# Mutating a nanobody against a nuclear transport factor 2 family protein

Our target was a nuclear transport factor 2 family protein from Bacteroidota, possibly a single domain of it: METQVKNQEVESFNEYTAIAEALQPYLDAARTGNGSGMRSVWFDHAHIVGSLDGNFINVDAQAFANFIDEVGGSPNVQARIVSIDYAGRAASARVEFLDWGGVRYTDFFVLYKQDGQWKISGKVYDSHDRN

Here is the starting nanobody, numbered sequentially rather than by an antibody scheme: EVQLVESGGGLVRAGGSLRLSCAASLRSSKSYILLAGWFRQDPGKEREFVAAIFLESGSTSYPDSVKGRFTISKDNARNAVYLQMNNLKPEDTAVYYCAVLALGYVGSPNQNYWGQGTQVTVSS

Here is the predicted structure of the unmutated complex.
């Protein structure tokens, strides 16, 4: 007889944990420079829009992963998930970065849960003081 | 590792107020607390979400059953969170558990932590 699995969303912070874990390979890539290693956490056509040094950035997730592989990691980067909001299978998250290639970023992610797995659908960001 | 100490439970008449406190001690530089909150449980029932607060942003979340009556707040200097419970009703009677989601920096796991619980009893 199969034991009934309880819905832990009502009983714990499990959904927040799952969303944080979906973001973690991206956050790790900022430190390690392993862009190819974080590619699978994005939907195939996921997109990144933002700004750096006054330039408008508009790239797909594969191009961004390739860029991270090419420029390498930032060993002193500090990345913190500041908030997560979700409703059903949709979520957003805000992440703050210090010293990613000498730059401070604020990233806003949108995520969707498909087949039990949260994946990144898009990121919109702005860059701030070079640090 | 996070250790949680709850206080403030007790017996109160319907319509009254209580304030729960939860002090967290974090023993690792390899993690940080994303959010803390409160859950409650009657004997024989599923544990129920009550309130949460994100420690950096201050954003809060409540289910409809307590919205407008309960307020969660934080003291980042003490790593503490508080639950102000106003206009208490007999159906608020439960064991209240403090809970924390700690996130790991690179190489460290994310973990949920729970207190041992504090009894709140609301008499009519």
């Amino acid at each position: 007889m199969e034991t009934q699995v309880k819905n832990q969303e009502v009983e714990s912070f499990n959904e927040y944990t799952a969303i944080a874990e979906a973001l973690q390979p991206y956050l790790d890539a900022a430190r390690t420079g392993n862009g190819s290693g974080m590619r699978s956490v994005w939907f195939d056509h996921a997109h990144i829009v933002g700004s750096l040094d006054g330039n408008f950035i508009n790239v797909d997730a594969q191009a961004f992963a390739n860029f991270i592989d090419e420029v390498g990691g930032s060993p002193n980067v500090q990345a913190r998930i500041v908030s997560i909001d979700y409703a059903g299978r949709a979520a957003s998250a805000r992440v703050e970065f210090l010293d990613w290639g000498g730059v401070r970023y604020t990233d806003f992610f949108v995520l969707y849960k498909q087949d039990g797995q949260w994946k990144i659908s898009g990121k919109v960001y702005d860059s701030h003081d070079r640090n | 590792e996070v250790q949680l100490v709850e206080s403030g439970g007790g017996l109160v008449r319907a319509g009254g107020s209580l304030r729960l406190s939860c002090a967290a001690s974090l023993r690792s530089s390899k993690s940080y607390i994303l959010l803390a909150g409160w859950f409650r449980q009657d004997p024989g029932k599923e544990r129920e979400f009550v309130a949460a607060i994100f420690l950096e942003s201050g954003s809060t979340s409540y289910p409809d059953s307590v919205k407008g009556r309960f307020t969660i707040s934080k003291d980042n200097a003490r790593n503490a969170v508080y639950l102000q419970m106003n206009n208490l009703k007999p159906e608020d009677t439960a064991v209240y558990y403090c809970a924390v989601l700690a996130l790991g920096y690179v190489g460290s796991p994310n973990q949920n932590y729970w207190g041992q619980g504090t009894q709140v009893t609301v008499s009519s």

Every structure and binding effect here was computed, not measured, and could be mistaken.

## 1. L35F, L101I and N110R

We begin with L35F, L101I and N110R: relative to the start, our first reference, predicted binding deteriorated sharply. The binder's L35 (CDR1) and L101 (CDR3) had rested against the target's helical F13 and Y16, while N110 (CDR3) grazed A20 and E21. No reliable complex emerged, leaving the cause unclear, and the reference stayed.

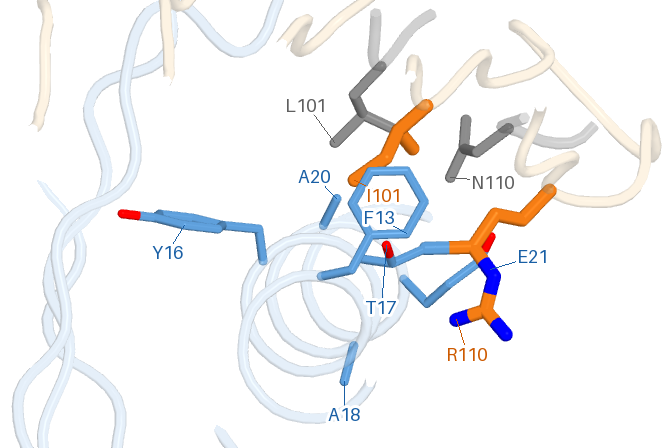
L101I and N110R near target F13, Y16, T17, A20 and E21, with old side chains gray, new ones orange and target residues blue. The close-ups each come from a single predicted structure, whose polar contacts are dashed; the discussion ignores those that don't recur across predictions.

## 2. S57V, L103N and G104S

Against the reference, S57V, L103N and G104S were predicted to leave binding about unchanged. In CDR2, valine firmed up serine's faint contact with target V82. In CDR3, polar N103 gave up leucine's packing against target A20 and I81, and S104 only brushed A79. The pose shifted, and gains perhaps offset losses. None was kept.

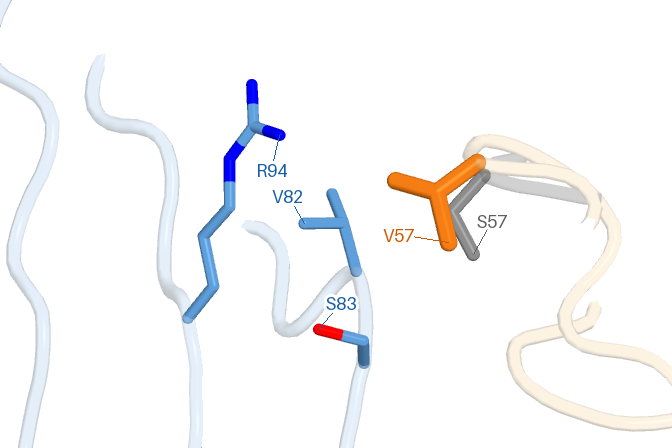
S57V beside target V82 and S83.

## 3. V106T and N110V

Following V106T and N110V, both in CDR3, the binder was predicted to bind more strongly. T106 lost valine's contact with target D28 but kept R31, adding a backbone hydrogen bond. V110 settled against the target's T17, A20 and E21, suggesting that this helical face welcomed a nonpolar group. The pair entered the reference.

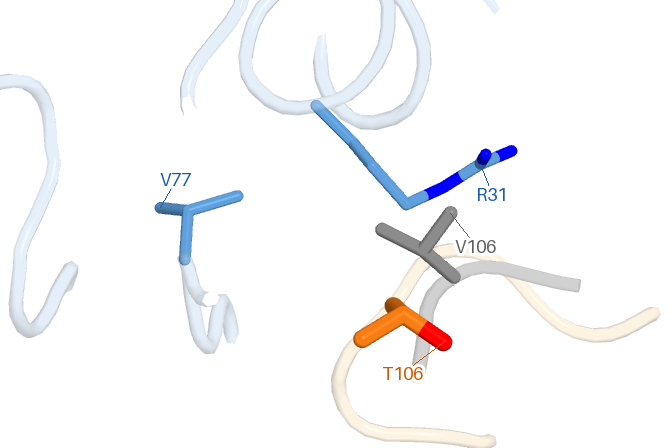
V106T near target R31 and V77, with the old binder laid onto the new pose.

## 4. S57V, S59T and V110I

In our calculations, S57V, S59T and V110I were predicted to strengthen binding. V57 again met target V82, a natural hydrophobic pairing, while CDR2 position 59 made no lasting contact either way. The longer I110 kept target A20 and E21 and traded T17 for Q24. We cannot divide the credit, and all three were carried forward.

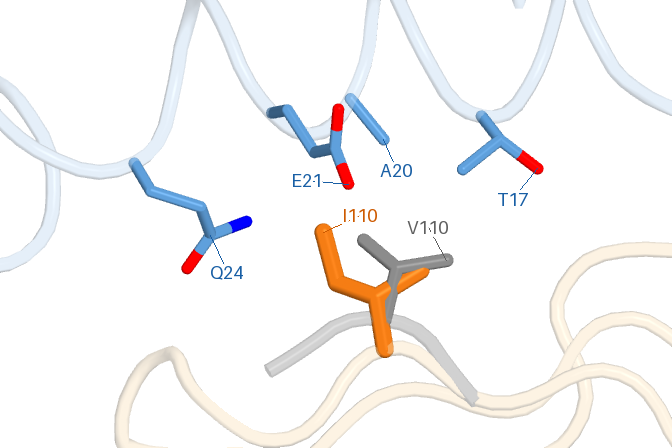
V110I beside target T17, A20, E21 and Q24.

## 5. L34E and T106L

With L34E and T106L in place, the binder was predicted to bind far worse, and the model found no dependable pose. L34, in CDR1, had lain against the target's strand residues I81 and V82, and T106 against R31. Burying a charge on that greasy strand could be costly, though L106 may have contributed. Both were dropped.

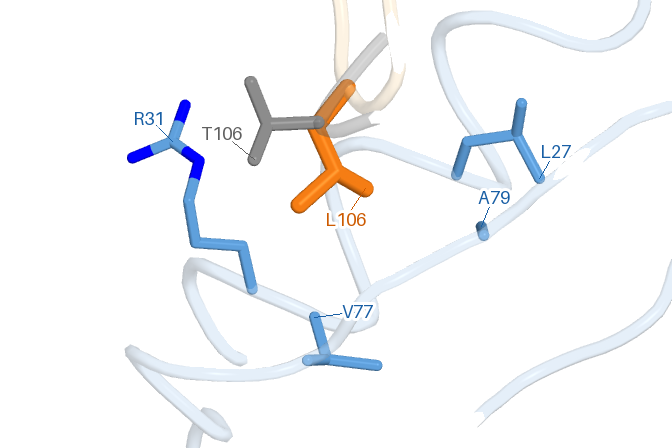
T106L near target L27, R31, V77 and A79.

## 6. L35Y and I110V

Next came L35Y and I110V, and predicted binding fell far below the reference. Y35 still met target F13 and Y16, and V110 kept isoleucine's partners while adding T17, so these contacts explain little. Since V110 had featured in an earlier gain, I suspect the bulkier tyrosine. The reference stood.

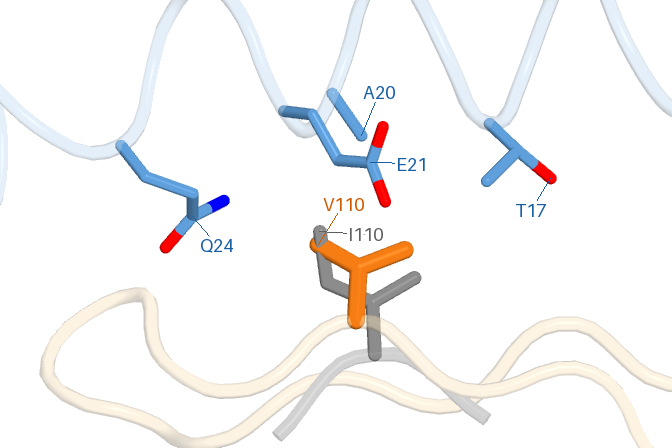
I110V beside target T17, A20, E21 and Q24.

## 7. G37W and V57F

G37W and V57F were predicted to make a much poorer binder, with no trustworthy pose. G37, in CDR1, had skimmed target F13, and V57 had leaned on V82. Either aromatic ring might have crowded its site, tryptophan especially, since it replaced a residue with no side chain. Neither was retained.

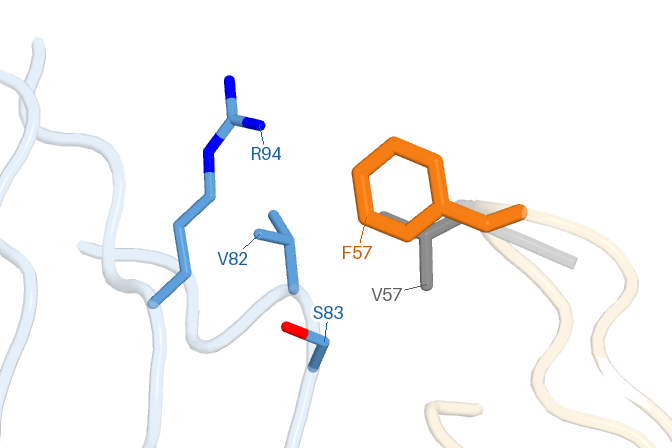
V57F near target V82 and S83.

## 8. A36G and Y105N

After A36G and Y105N, modelled binding was weaker. CDR1 position 36 only brushed target F13, before and after. But Y105, in CDR3, had covered the target's Q78 and R80 and made a backbone-to-backbone hydrogen bond with A79. Asparagine kept only glancing contacts, suggesting that the ring helped hold the loop against this strand. The reference remained.

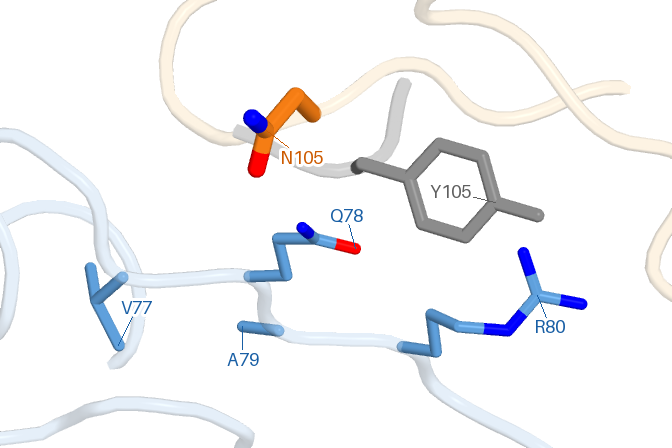
Y105N beside target Q78, A79 and R80.

## 9. G37S and I110R

The calculations predicted that G37S and I110R would weaken binding. S37 pressed more closely against target F13, and R110 formed a salt bridge with E21 but lost isoleucine's contacts with A20 and Q24. The pose also shifted. An exposed ion pair may have been poor compensation for nonpolar packing. We kept neither.

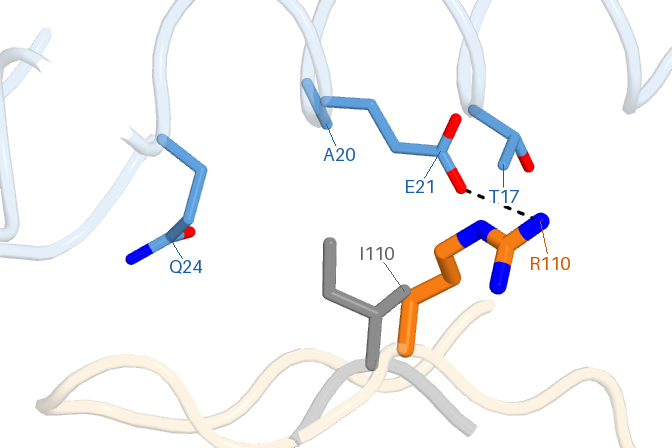
I110R beside target T17, A20, E21 and Q24.

## 10. L34G and L103I

Carrying L34G and L103I, the binder was expected to bind far worse. Both leucines had rested on target I81, with L34 also reaching V82. Glycine made no stable contact, and isoleucine, which branches nearer the backbone, merely grazed Q24. Losing this hydrophobic cover was the likely cost, and the reference held.

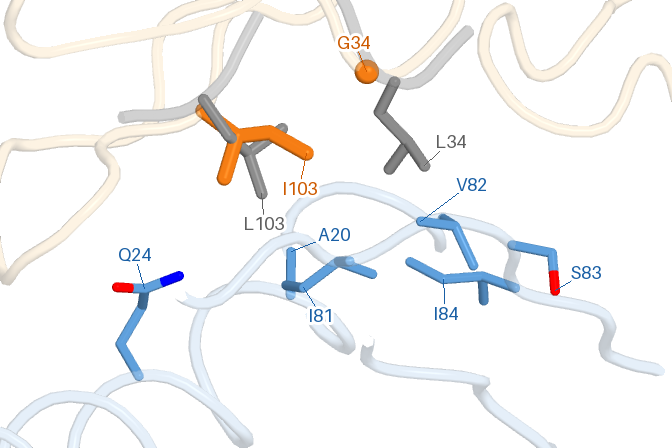
L34G and L103I near target Q24, I81 and V82.

## 11. F54L and E56D

For F54L and E56D, both in CDR2, predicted binding improved. L54 kept the target's Y16 and I84 but released S83, which binder V57 now reached. D56 preserved glutamate's salt bridge with target R80 and its contact with V82. Binder S61 also gained a hydrogen bond to target S12. Smaller side chains perhaps let the loop seat better, and this became the reference.

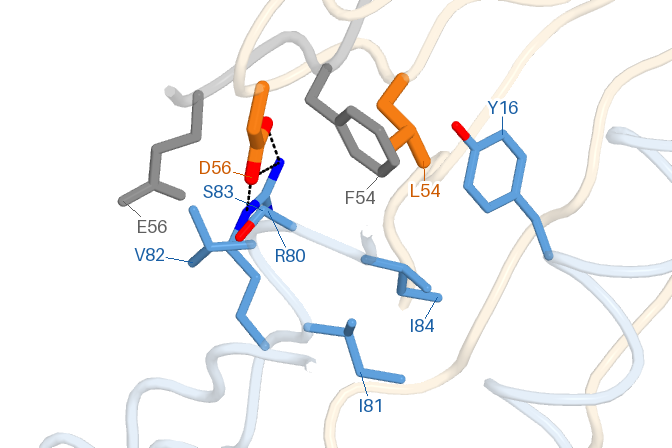
F54L and E56D near target Y16, R80, V82, S83 and I84.

## 12. L54F, L103V and I110V

Against that reference, L54F, L103V and I110V were predicted to give a poorer binder. F54 reclaimed target S83, while binder V57 lost it and S61 lost its hydrogen bond. V103 scarcely reached target I81, and V110 exchanged Q24 for T17. Any of these could have mattered, and all three mutations were discarded.

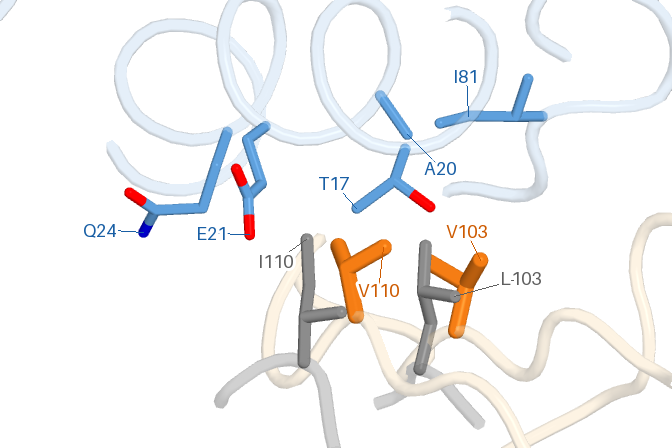
I110V and L103V near target T17, A20, E21, Q24 and I81.

## 13. A52R and V57M

Following A52R and V57M, computed binding was much weaker. A52, in CDR2, had nestled against target F13. Arginine instead hydrogen-bonded to Y16 and the E9 backbone, while M57 kept S83 but lost V82. Notice that the new hydrogen bonds came with lost hydrophobic packing, possibly a bad trade. The reference was unchanged.

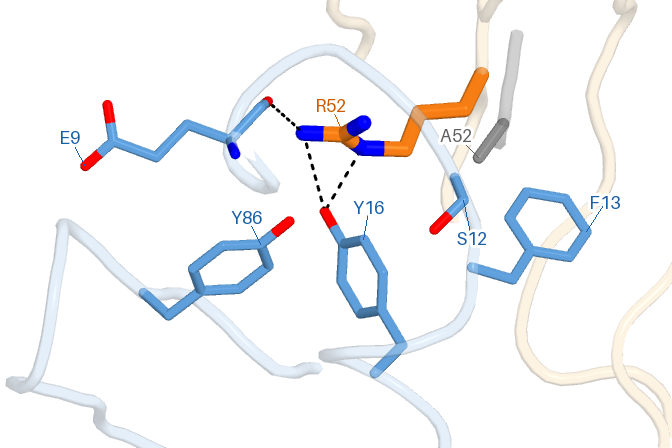
A52R near target E9, S12, F13 and Y16.

## 14. Y32V and I110Q

In the model, Y32V and I110Q were predicted to weaken binding greatly, and no convincing pose remained. Y32, in CDR1, had lain along target R80 and hydrogen-bonded to the I81 backbone. Valine lacks both ring and hydroxyl, while glutamine put a polar group where I110 had covered target A20, E21 and Q24. Either could have hurt, and neither was kept.

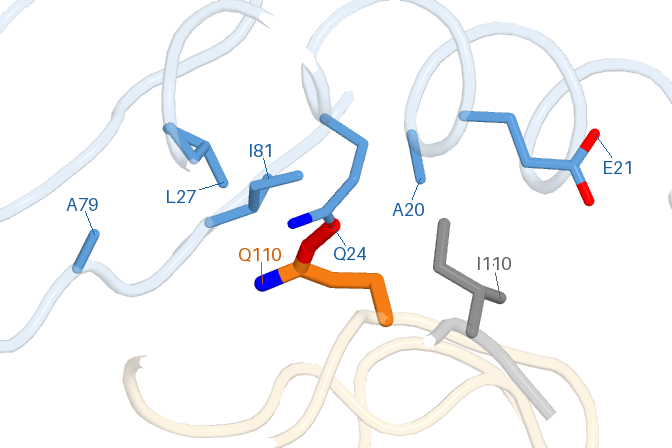
I110Q near target A20, E21 and Q24.

## 15. L54F and N112R

With L54F and N112R in place, the binder was predicted to bind worse. In CDR3, R112 replaced faint contacts with target F13 and T17 by a hydrogen bond to N14. As in trial 12, F54 took target S83, binder V57 lost it, and framework F49 lost target F13. That repetition pointed toward leucine at 54, though the mutation was never tested alone. The reference stayed.

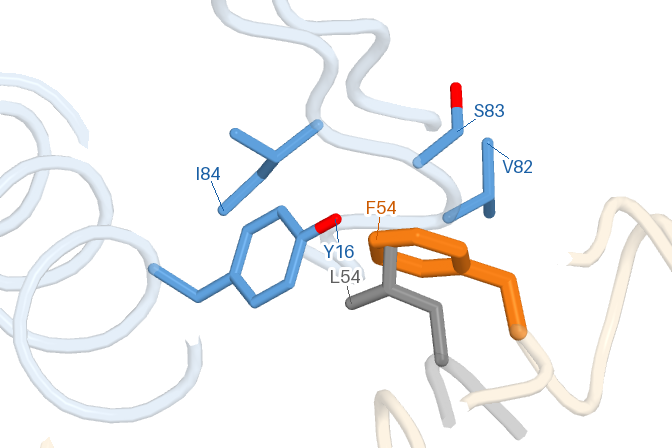
L54F beside target Y16, V82, S83 and I84.

## What the target wants

The best design came from trial 11 and carried F54L, E56D, S57V, S59T, V106T and N110I. Its interface was confidently modelled, and its predicted binding was far better than the start's: EVQLVESGGGLVRAGGSLRLSCAASLRSSKSYILLAGWFRQDPGKEREFVAAILLDVGTTSYPDSVKGRFTISKDNARNAVYLQMNNLKPEDTAVYYCAVLALGYTGSPIQNYWGQGTQVTVSS

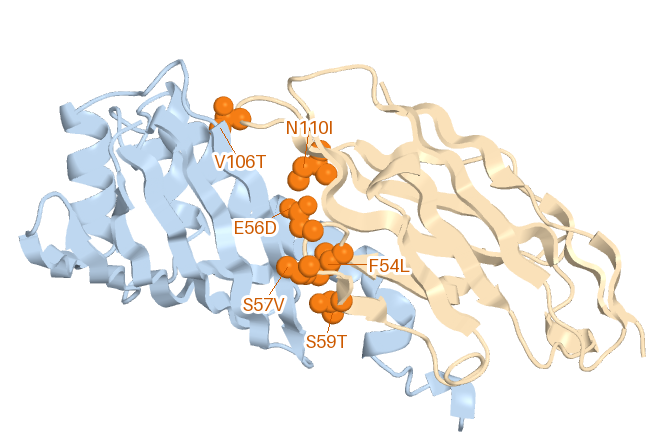
The final complex, with the target pale blue, the binder pale orange and side chains differing from the start as orange spheres.

So what did the predictions favor? On the target's helix, they favored hydrophobic cover for F13 and Y16, supplied by binder L35, F39, F49, A52, L54 and A99, with isoleucine at 110 across target A20, E21 and Q24. On the strand, they favored aliphatic side chains: binder L34 and L103 on I81, V57 on V82, and L54 on I84. Target R80 was best served by tyrosines at binder 32 and 105 and an acid at 56. At the edge, binder S61 and K67 gave polar partners to target S12 and E9.

Because mutations came in groups, these preferences remain inferences. Still, the predictions argued against extra bulk at binder 35, 37 and 52, against shrinking 32, 34 or 105, and against trading hydrophobic packing for a new charge or hydrogen bond.